# Reading a Helical Binder Against a Fructosidase Inhibitor, One Replacement at a Time

Our target is a cell wall / vacuolar inhibitor of fructosidase 2-like protein from Magnolia sinica; the sequence shown may be one domain of it.

Target sequence: MRILPISLLVVLLYISQSSASLPIEKDANLIRETCNHTSYHHLCVYSLQSDPRSYTANVSGLAMISIELARANATDTLLYISMLLKKSAGELMNRSLDTCYNEYELAIDRFNEGIEEYHSKEYSDIGQLVVDAAGMAETCEEEFKFYNLKSPLTQRNRLLRQLSNIAADIVWILR

Starting binder, a minibinder of 81 residues: QNKEEAKVMIAMIEIAMKIIRKQLKDLMKAEEKKEKKKDGGTEDAKKERRKMRREAYEMLRALGPMRRQMAKMLKEEEKKQ

Backbone model:
């Protein structure tokens, strides 16, 4: 008598769950086509596919989701900056981190206003709002460079700038 | 001479950016308070507050590139020495 191994059952369940995802393939074409209009094709596809709502969204919905993903990223980095500020790291480092904290608060405000304008169907300024957020990530990174400090935020600032530019590119498709 | 002028301009830009950031944070807090009370005033008053915020963000956006340009000038002057 043989006992079926639990690991085989887990693999079969995983295969079954993956097969259930197959009907989404044709909706994924809109994600790829939309992302072809952005400067960051692979990041755009990867980030939008991480949100299940993307598979049933039109281009307008993809624009909204991209703004929300950028805001979520900015919010995570704001929390990370606040954790770094609780550590003593020297006067210039702490001053630079405080500037970054303020820039990220304003970036989140820009994303919040963009989402509010989307819901109000006032689309004309949304692209500029999210581009402003990209500039705030750049300002944060430049603080460290200006004082010859090693930035603890370089990858996070790059990611926010890229996500913000993706959102702007998608919003500008709607014009 | 150009080195010292660039340092002064950078300091002035940084002060202006800090002032504008503070003003924007104060406006954000005030707008949140009005939304909680559901007392945003007339639609014209709401539009005017939105215009004020937009103008402040436009000023802050312009100052970043100016600071970066002054920083490039300072680095170029330091290479001459």
């Amino acid at each position: 008598m043989r006992i079926l191994p639990i690991s085989l059952l887990v693999v079969l369940l995983y295969i079954s769950q993956s097969s259930a995802s197959l009907p989404i393939e044709k909706d994924a074409n809109l994600i790829r086509e939309t992302c072809n209009h952005t400067s960051y094709h692979h990041l755009c596809v990867y980030s939008l596919q991480s949100d299940p709502r993307s598979y049933t969204a039109n281009v307008s919905g993809l624009a909204m989701i991209s703004i929300e993903l950028a805001r979520a990223n900015a919010t995570d980095t704001l929390l990370y900056i606040s954790m770094l500020l609780k550590k003593s790291a020297g006067e210039l480092m702490n001053r630079s981190l405080d500037t970054c904290y303020n820039e990220y608060e304003l970036a989140i405000d820009r994303f919040n206003e963009g989402i509010e304008e989307y819901h109000s169907k006032e689309y004309s300024d949304i692209g500029q709002l999210v581009v402003d957020a990209a500039g705030m990530a750049e300002t944060c990174e430049e603080e460290f460079k200006f004082y010859n400090l090693k930035s603890p935020l370089t990858q996070r600032n790059r990611l926010l700038r890229q996500l913000s530019n993706i959102a702007a590119d998608i919003v500008w498709i709607l014009r | 001479q150009n080195k010292e002028e660039a340092k002064v301009m950078i300091a002035m830009i940084e002060i202006a950016m800090k002032i504008i950031r503070k003003q924007l944070k104060d406006l954000m807090k005030a707008e949140e308070k009005k939304e909680k009370k559901k007392d945003g005033g007339t639609e014209d008053a709401k539009k005017e507050r939105r215009k004020m915020r937009r103008e402040a963000y436009e000023m802050l956006r312009a100052l970043g590139p100016m600071r970066r340009q002054m920083a490039k000038m300072l680095k170029e002057e330091e290479k001459k020495q």

Everything said here about structure and binding comes from computational prediction, and none of it has been measured.

## Helix 1, facing L106 and D109

Trial 1 is M28A. In the starting design, our first baseline, binder residue M28 sits on helix 1 and packs against the target's D109. What happens when most of that side chain goes? Applied to the baseline, M28A is predicted to disfavor binding strongly. The model offers no trustworthy placement for A28, so there are no new contacts to read. A likely reason is size: alanine is too short to replace the surface that methionine lays beside D109. The baseline keeps M28.

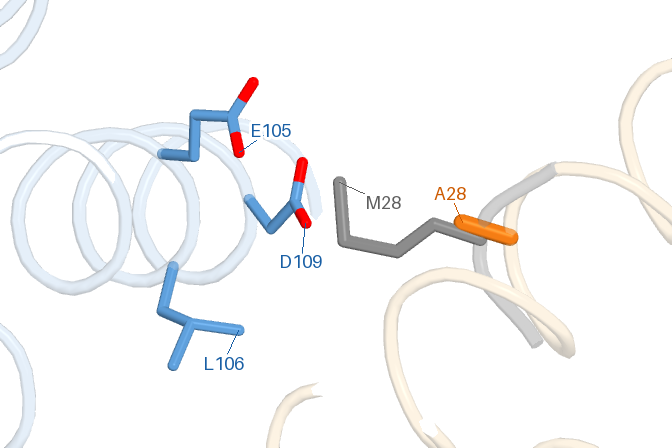
Close-up of M28A, with the old side chain in gray, the new one in orange and the target's E105, L106 and D109 in blue. The close-ups each come from a single predicted structure, whose polar contacts are dashed; a bond that most other predictions lack is treated as absent in the text.

Trial 2 stays on helix 1 with R21I. The binder's R21 packs against the target's E103 and L106, and it also forms a salt bridge with E103. Isoleucine can't carry that charge. Should R21I be made, recognition of the target is predicted to continue about unaltered. I21 still packs on L106 and now touches N102, while the salt bridge is gone. Perhaps greasy contact with L106 makes up for the lost charge pair. With no clear gain, R21 stays in the baseline.

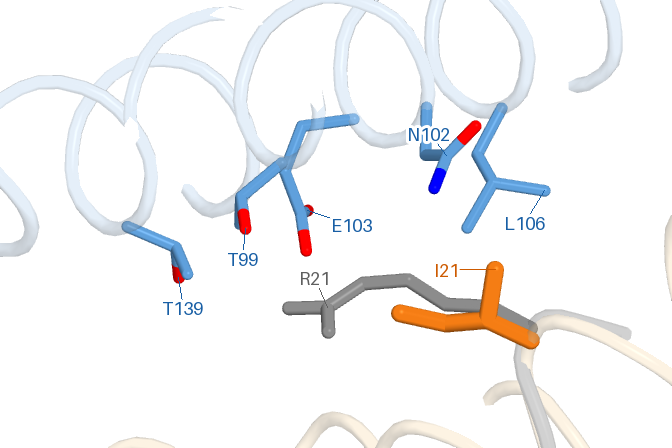
Close-up of R21I, with the target's T99, N102, E103, L106 and T139.

## Helix 2, facing the target's acidic residues

Trial 3 crosses to helix 2 and makes three replacements together: R54E, Y57F and R61Q. In the baseline, the binder's R54 pairs with the target's D125, and R61 pairs with D132. Between them, Y57 packs on L106, R110 and M136 and hydrogen-bonds to D109. Relative to the baseline, the trio is predicted to make the interaction with the target much weaker. No reliable pose comes back for any of the three. Together they remove two positive charges, add a negative one and strip a hydroxyl, all near target acids, which plausibly hurts. We can't divide the blame, and the baseline is unchanged.

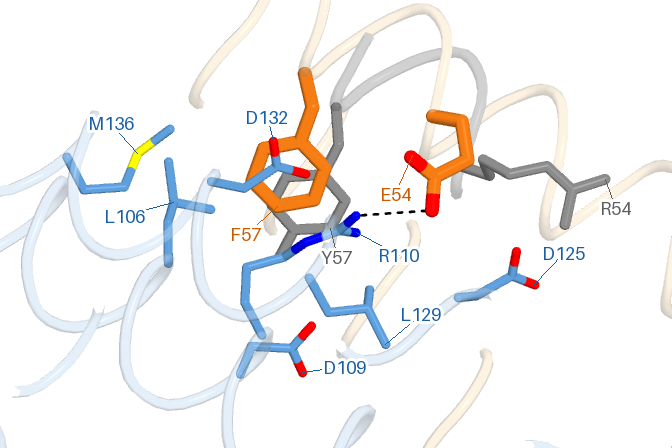
Close-up of Y57F and R54E, with the target's L106, D109, R110, D125, L129, D132 and M136.

Trial 4 is R67A, further along helix 2. The binder's R67 makes a salt bridge with the target's E143. When you put R67A into the binder, predicted affinity for the target falls sharply. The new side chain can't be placed with confidence. The simplest inference is that E143 loses its positive partner, since alanine has neither the charge nor the reach. R67 remains.

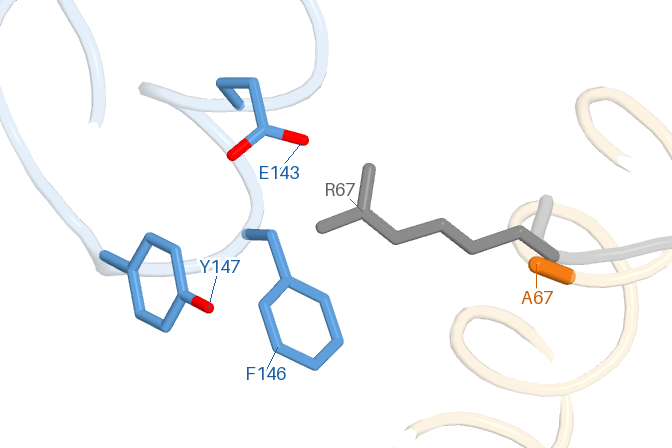
Close-up of R67A, the variant laid onto the earlier design's pose, with the target's E143, F146 and Y147.

Trial 5 is R50H. The binder's R50 reaches two target acids, E113 and E117, with salt bridges to both. Histidine is shorter and mostly uncharged at neutral pH. Applied to the baseline, R50H is predicted to disfavor binding by a wide margin. H50 has no dependable modelled position, so we reason from what was there before: two acids probably want a full positive charge, and histidine supplies it poorly. The baseline holds on to R50.

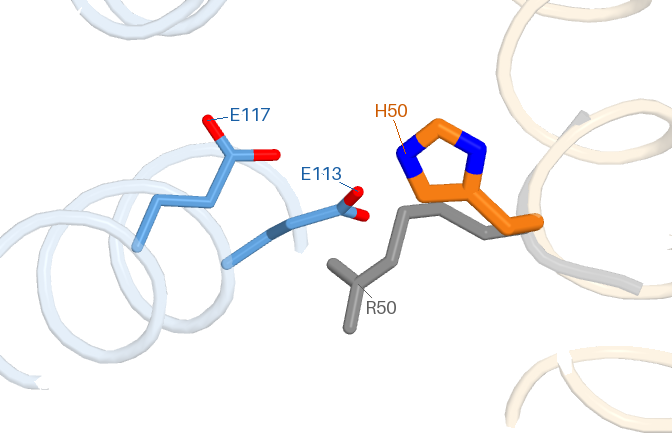
Close-up of R50H, the variant laid onto the earlier design's pose, with the target's E113 and E117.

Trial 6 is R68N. The binder's R68 forms a salt bridge with the target's E138 and packs against E142. Should R68N be made, recognition of the target is predicted to continue much as before. N68 keeps the packing on E142 but loses the bridge to E138, and elsewhere the binder's R50 lets go of E117. Two lost charge pairs with no visible cost is a puzzle, and the contacts don't solve it. R68 stays in the baseline.

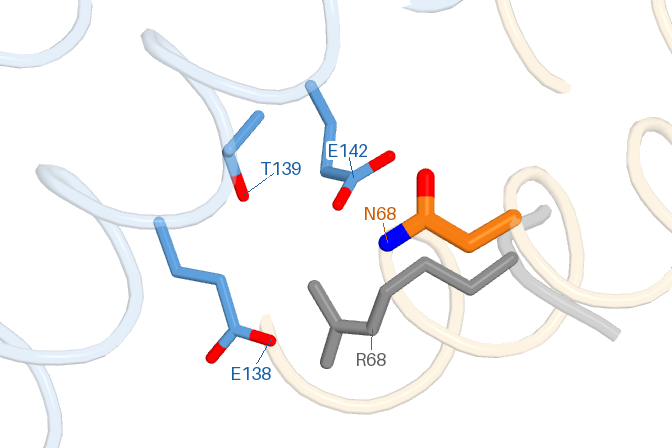
Close-up of R68N, with the target's E138, T139 and E142.

## The far end of helix 2, facing F146

Trial 7 is A71F. The binder's A71 packs lightly, as a small side chain must, against the target's F146. Relative to the baseline, A71F is predicted to make the interaction with the target stronger, a plain gain. F71 still packs on F146. At a distance, the binder's R53 picks up a salt bridge with D109, while R50 gives up the one with E117. The likely reason is that phenylalanine offers F146 a much larger, aromatic surface. A71F is carried forward, and the design containing it is our new baseline.

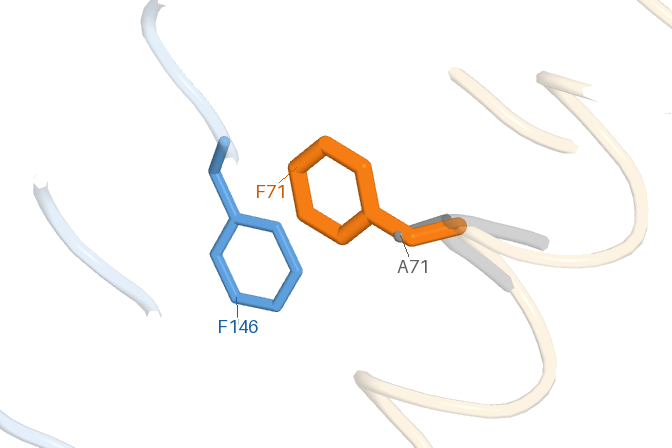
Close-up of A71F, with the target's F146.

Trial 8 returns to position 67 with R67L. In this baseline the binder's R67 bridges to the target's E143 and also packs on F146. Leucine is greasy and has some bulk, so could the packing be enough? When you put R67L into the binder, predicted affinity for the target falls. L67 settles on nothing steadily, and the whole pose shifts. The binder's R21 leaves E103 for N102, K25 loses its hydrogen bond to N102, and E14 gains a salt bridge with R95. The binder's E43 also ends up near E122, a like charge. As with alanine, the missing positive charge beside E143 is the likely trouble. R67 stays.

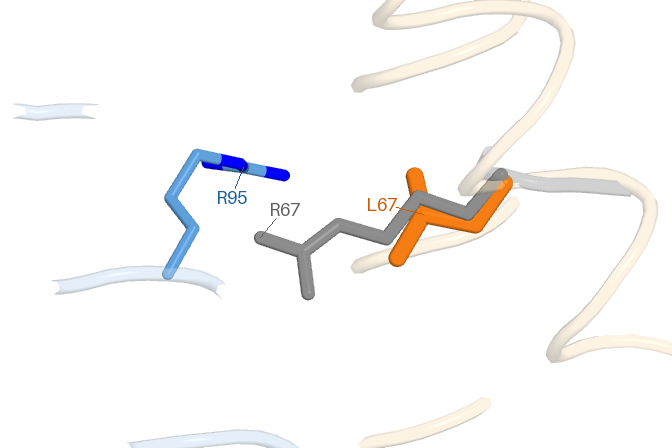
Close-up of R67L, the old binder laid onto the new pose, with the target's R95.

Trial 9 is F71H, at the position just changed. The baseline's F71 packs on the target's F146, and histidine would keep a ring there, though a smaller and more polar one. Applied to the baseline, F71H is predicted to disfavor binding severely. No confident placement emerges for H71. Polarity is the probable fault, since F146 offers a greasy surface that suits phenylalanine better. F71 is kept.

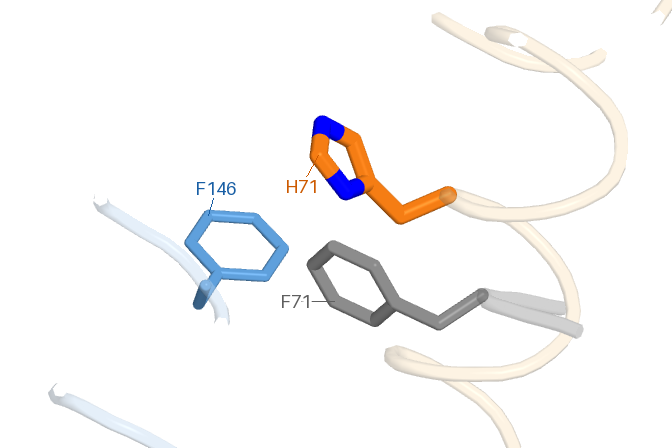
Close-up of F71H, with the target's F146.

Trial 10 combines L24A, R61A and F71M. The binder's L24, on helix 1, packs on the target's L106. R61 packs on Q128 and pairs with D132, and F71 packs on F146. Should these three be made, recognition of the target is predicted to deteriorate badly. None of the new side chains can be positioned reliably. The set trims bulk at 24, removes a charge at 61 and swaps out an aromatic ring at 71; any of these could matter, and the trial can't separate them. The baseline stands.

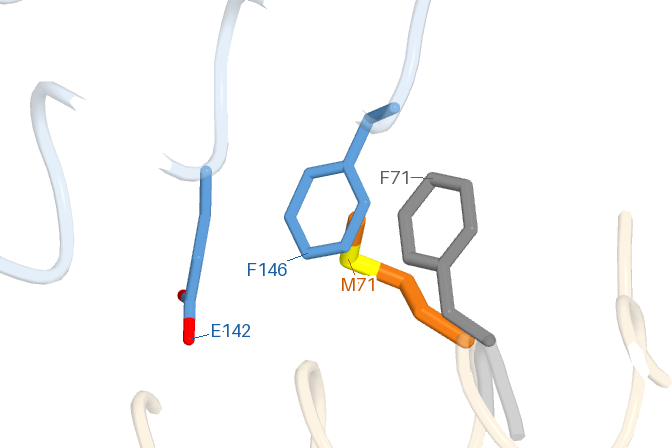
Close-up of F71M, the variant laid onto the earlier design's pose, with the target's E142 and F146.

## Position 24 and its neighbors, facing L106

Trial 11 is L24I, a subtle replacement: the same atoms, branched differently. The binder's L24 packs on the target's L106. Relative to the baseline, L24I is predicted to make the interaction with the target far stronger. I24 packs on L106 just as leucine did. Farther off, the binder's R68 now packs on F146 rather than E142, and F71 adds Y147. The different branching may suit this spot, but the contacts don't account for so large a gain. L24I joins A71F in the new baseline.

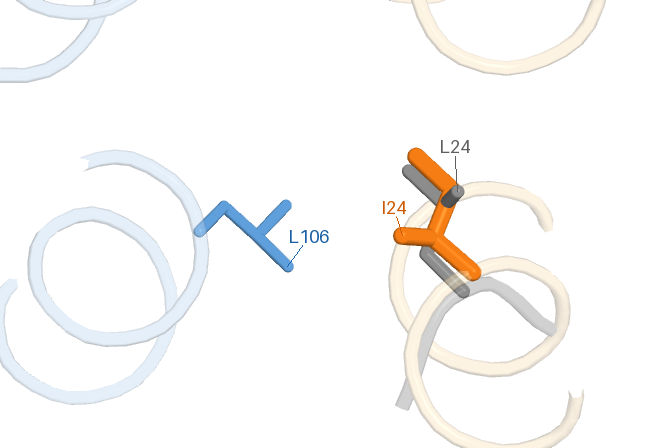
Close-up of L24I, with the target's L106.

Trial 12 brings I24Y, R50K and R68L together. The binder's I24 packs on the target's L106, and R50 pairs with E113. R68 bridges to E138 and E142 while packing on F146. When you put this trio into the binder, predicted affinity for the target falls steeply. The model can't settle any of the three new side chains. Tyrosine may be too bulky for the place isoleucine fills, and leucine at 68 drops a charge that faces two acids, but neither effect is isolated. The baseline is unchanged.

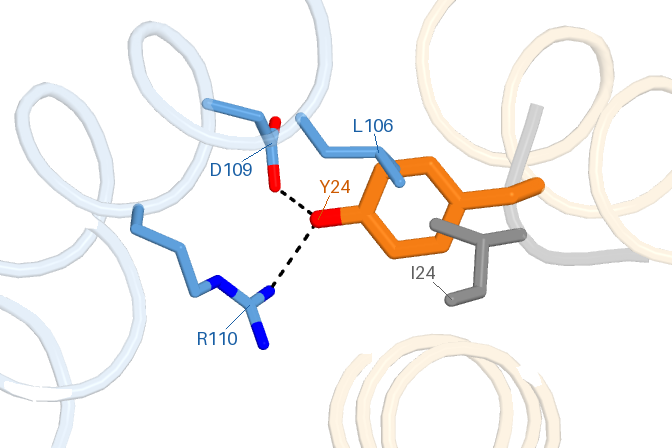
Close-up of I24Y, with the target's L106, D109 and R110.

Trial 13 is another trio: R21L, R61N and R68G. The binder's R21 packs on the target's E103 and L106 and bridges to E103. R61 packs on Q128 and bridges to D132, and R68 still holds E138 and E142 while packing on F146. Applied to the baseline, the trio is predicted to disfavor binding heavily. Again, no new contacts can be trusted. Three positive charges facing acids vanish at once, which probably costs more than losing one, though the share of each stays unknown. All three arginines remain.

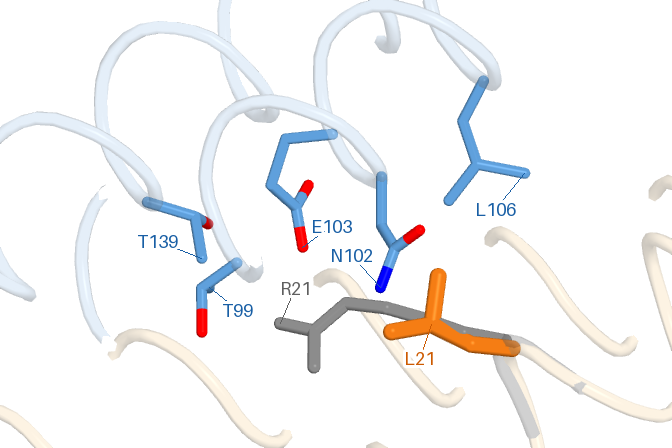
Close-up of R21L, with the target's T99, N102, E103, L106 and T139.

## The charged edge and the loop

Trial 14 groups E31Q, R50K and R53K. The binder's E31 touches nothing steadily. R50 pairs with the target's E113, while R53 pairs with D109 and E113 and lies close to R110, a like charge. Should these three be made, recognition of the target is predicted to improve, a plain step up. K50 now pairs with E117 instead of E113, K53 repeats every contact of R53, and Q31 still touches nothing steadily. Lysine keeps the positive charge, which explains why the bridges survive better than it explains the gain. All three replacements enter the baseline, with credit undivided.

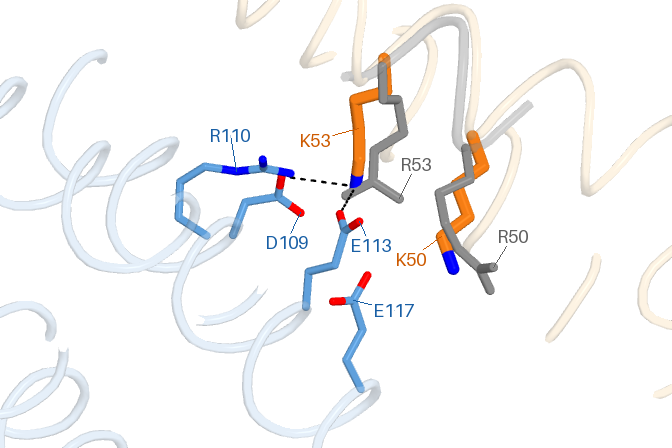
Close-up of R53K and R50K, with the target's D109, R110, E113 and E117.

Trial 15 is R54K. In this baseline the binder's R54 has no steady partner on the target. Relative to the baseline, R54K is predicted to make the interaction with the target neither clearly stronger nor clearly weaker. K54 only grazes D125. One positive charge replaces another where little contact is at stake, so a flat result is reasonable. R54 stays.

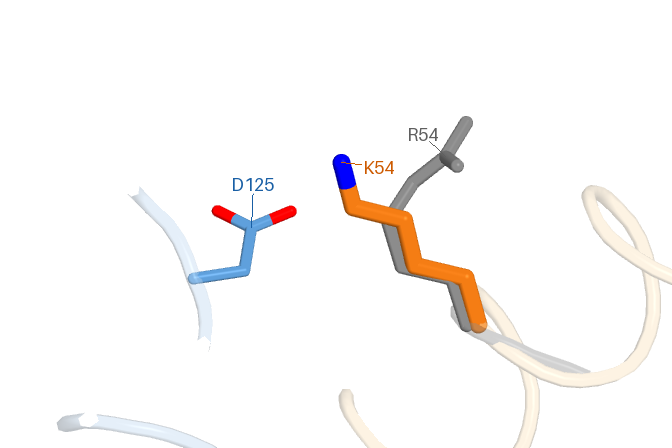
Close-up of R54K, with the target's D125.

Trial 16 is G40D, in the loop between the helices. The binder's G40 makes no steady contact with the target. When you put G40D into the binder, predicted affinity for the target holds about level. D40 makes no steady contact either, which probably explains the result. G40 stays.

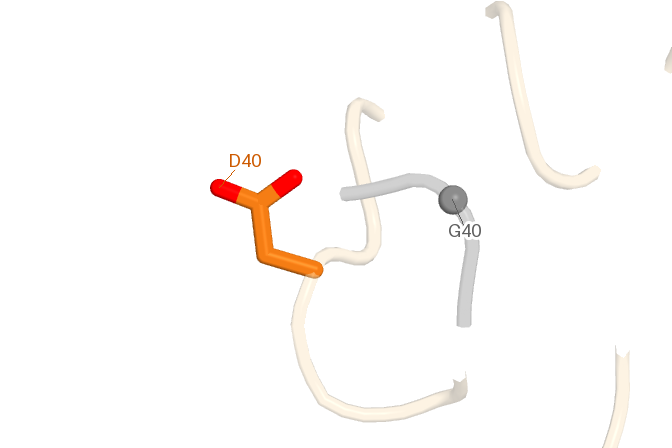
Close-up of G40D, the old binder laid onto the new pose, with no target residue close enough to be drawn.

The overall best is therefore the design from trial 14, carrying L24I, E31Q, R50K, R53K and A71F. It is predicted to bind far better than the start.

Final binder: QNKEEAKVMIAMIEIAMKIIRKQIKDLMKAQEKKEKKKDGGTEDAKKERKKMKREAYEMLRALGPMRRQMFKMLKEEEKKQ

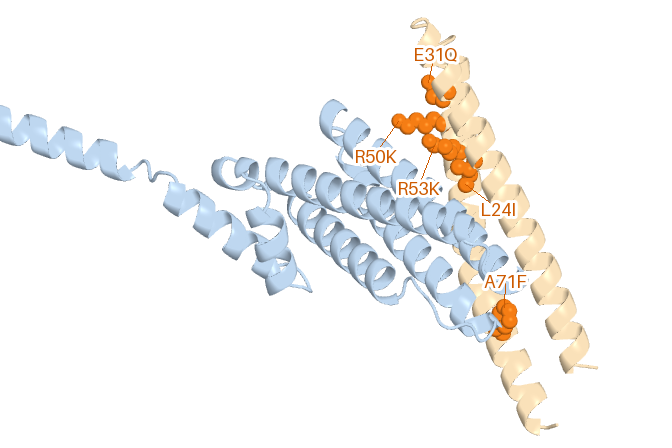
The whole final complex, target in pale blue and binder in pale orange, with the side chains that differ from the start as orange spheres.

## What this target wants from a binder

The predictions favor a positively charged helix 2 against the target's acids. Position 67 is the clearest case: arginine pairs with E143, and both alanine and leucine lose ground. At 50, lysine sits in an improved design while histidine fares badly, so a full positive charge looks right for E113 and E117. Lysine also serves at 53, beside D109 and E113.

Greasy contacts anchor both ends. The predictions favor isoleucine at 24 against L106, methionine rather than alanine at 28 beside D109, and phenylalanine at 71 against F146 and Y147, where histidine does poorly.

Some positions are more forgiving. R21 and R68 each tolerate one neutral replacement in the starting design, yet both belong to a later trio that fails in prediction, so stripping several charges together is best avoided. Y57 and R61 make good modelled contacts, but they change only in groups, and their individual worth remains open. Position 54 accepts lysine, and the loop at 40 seems to matter little.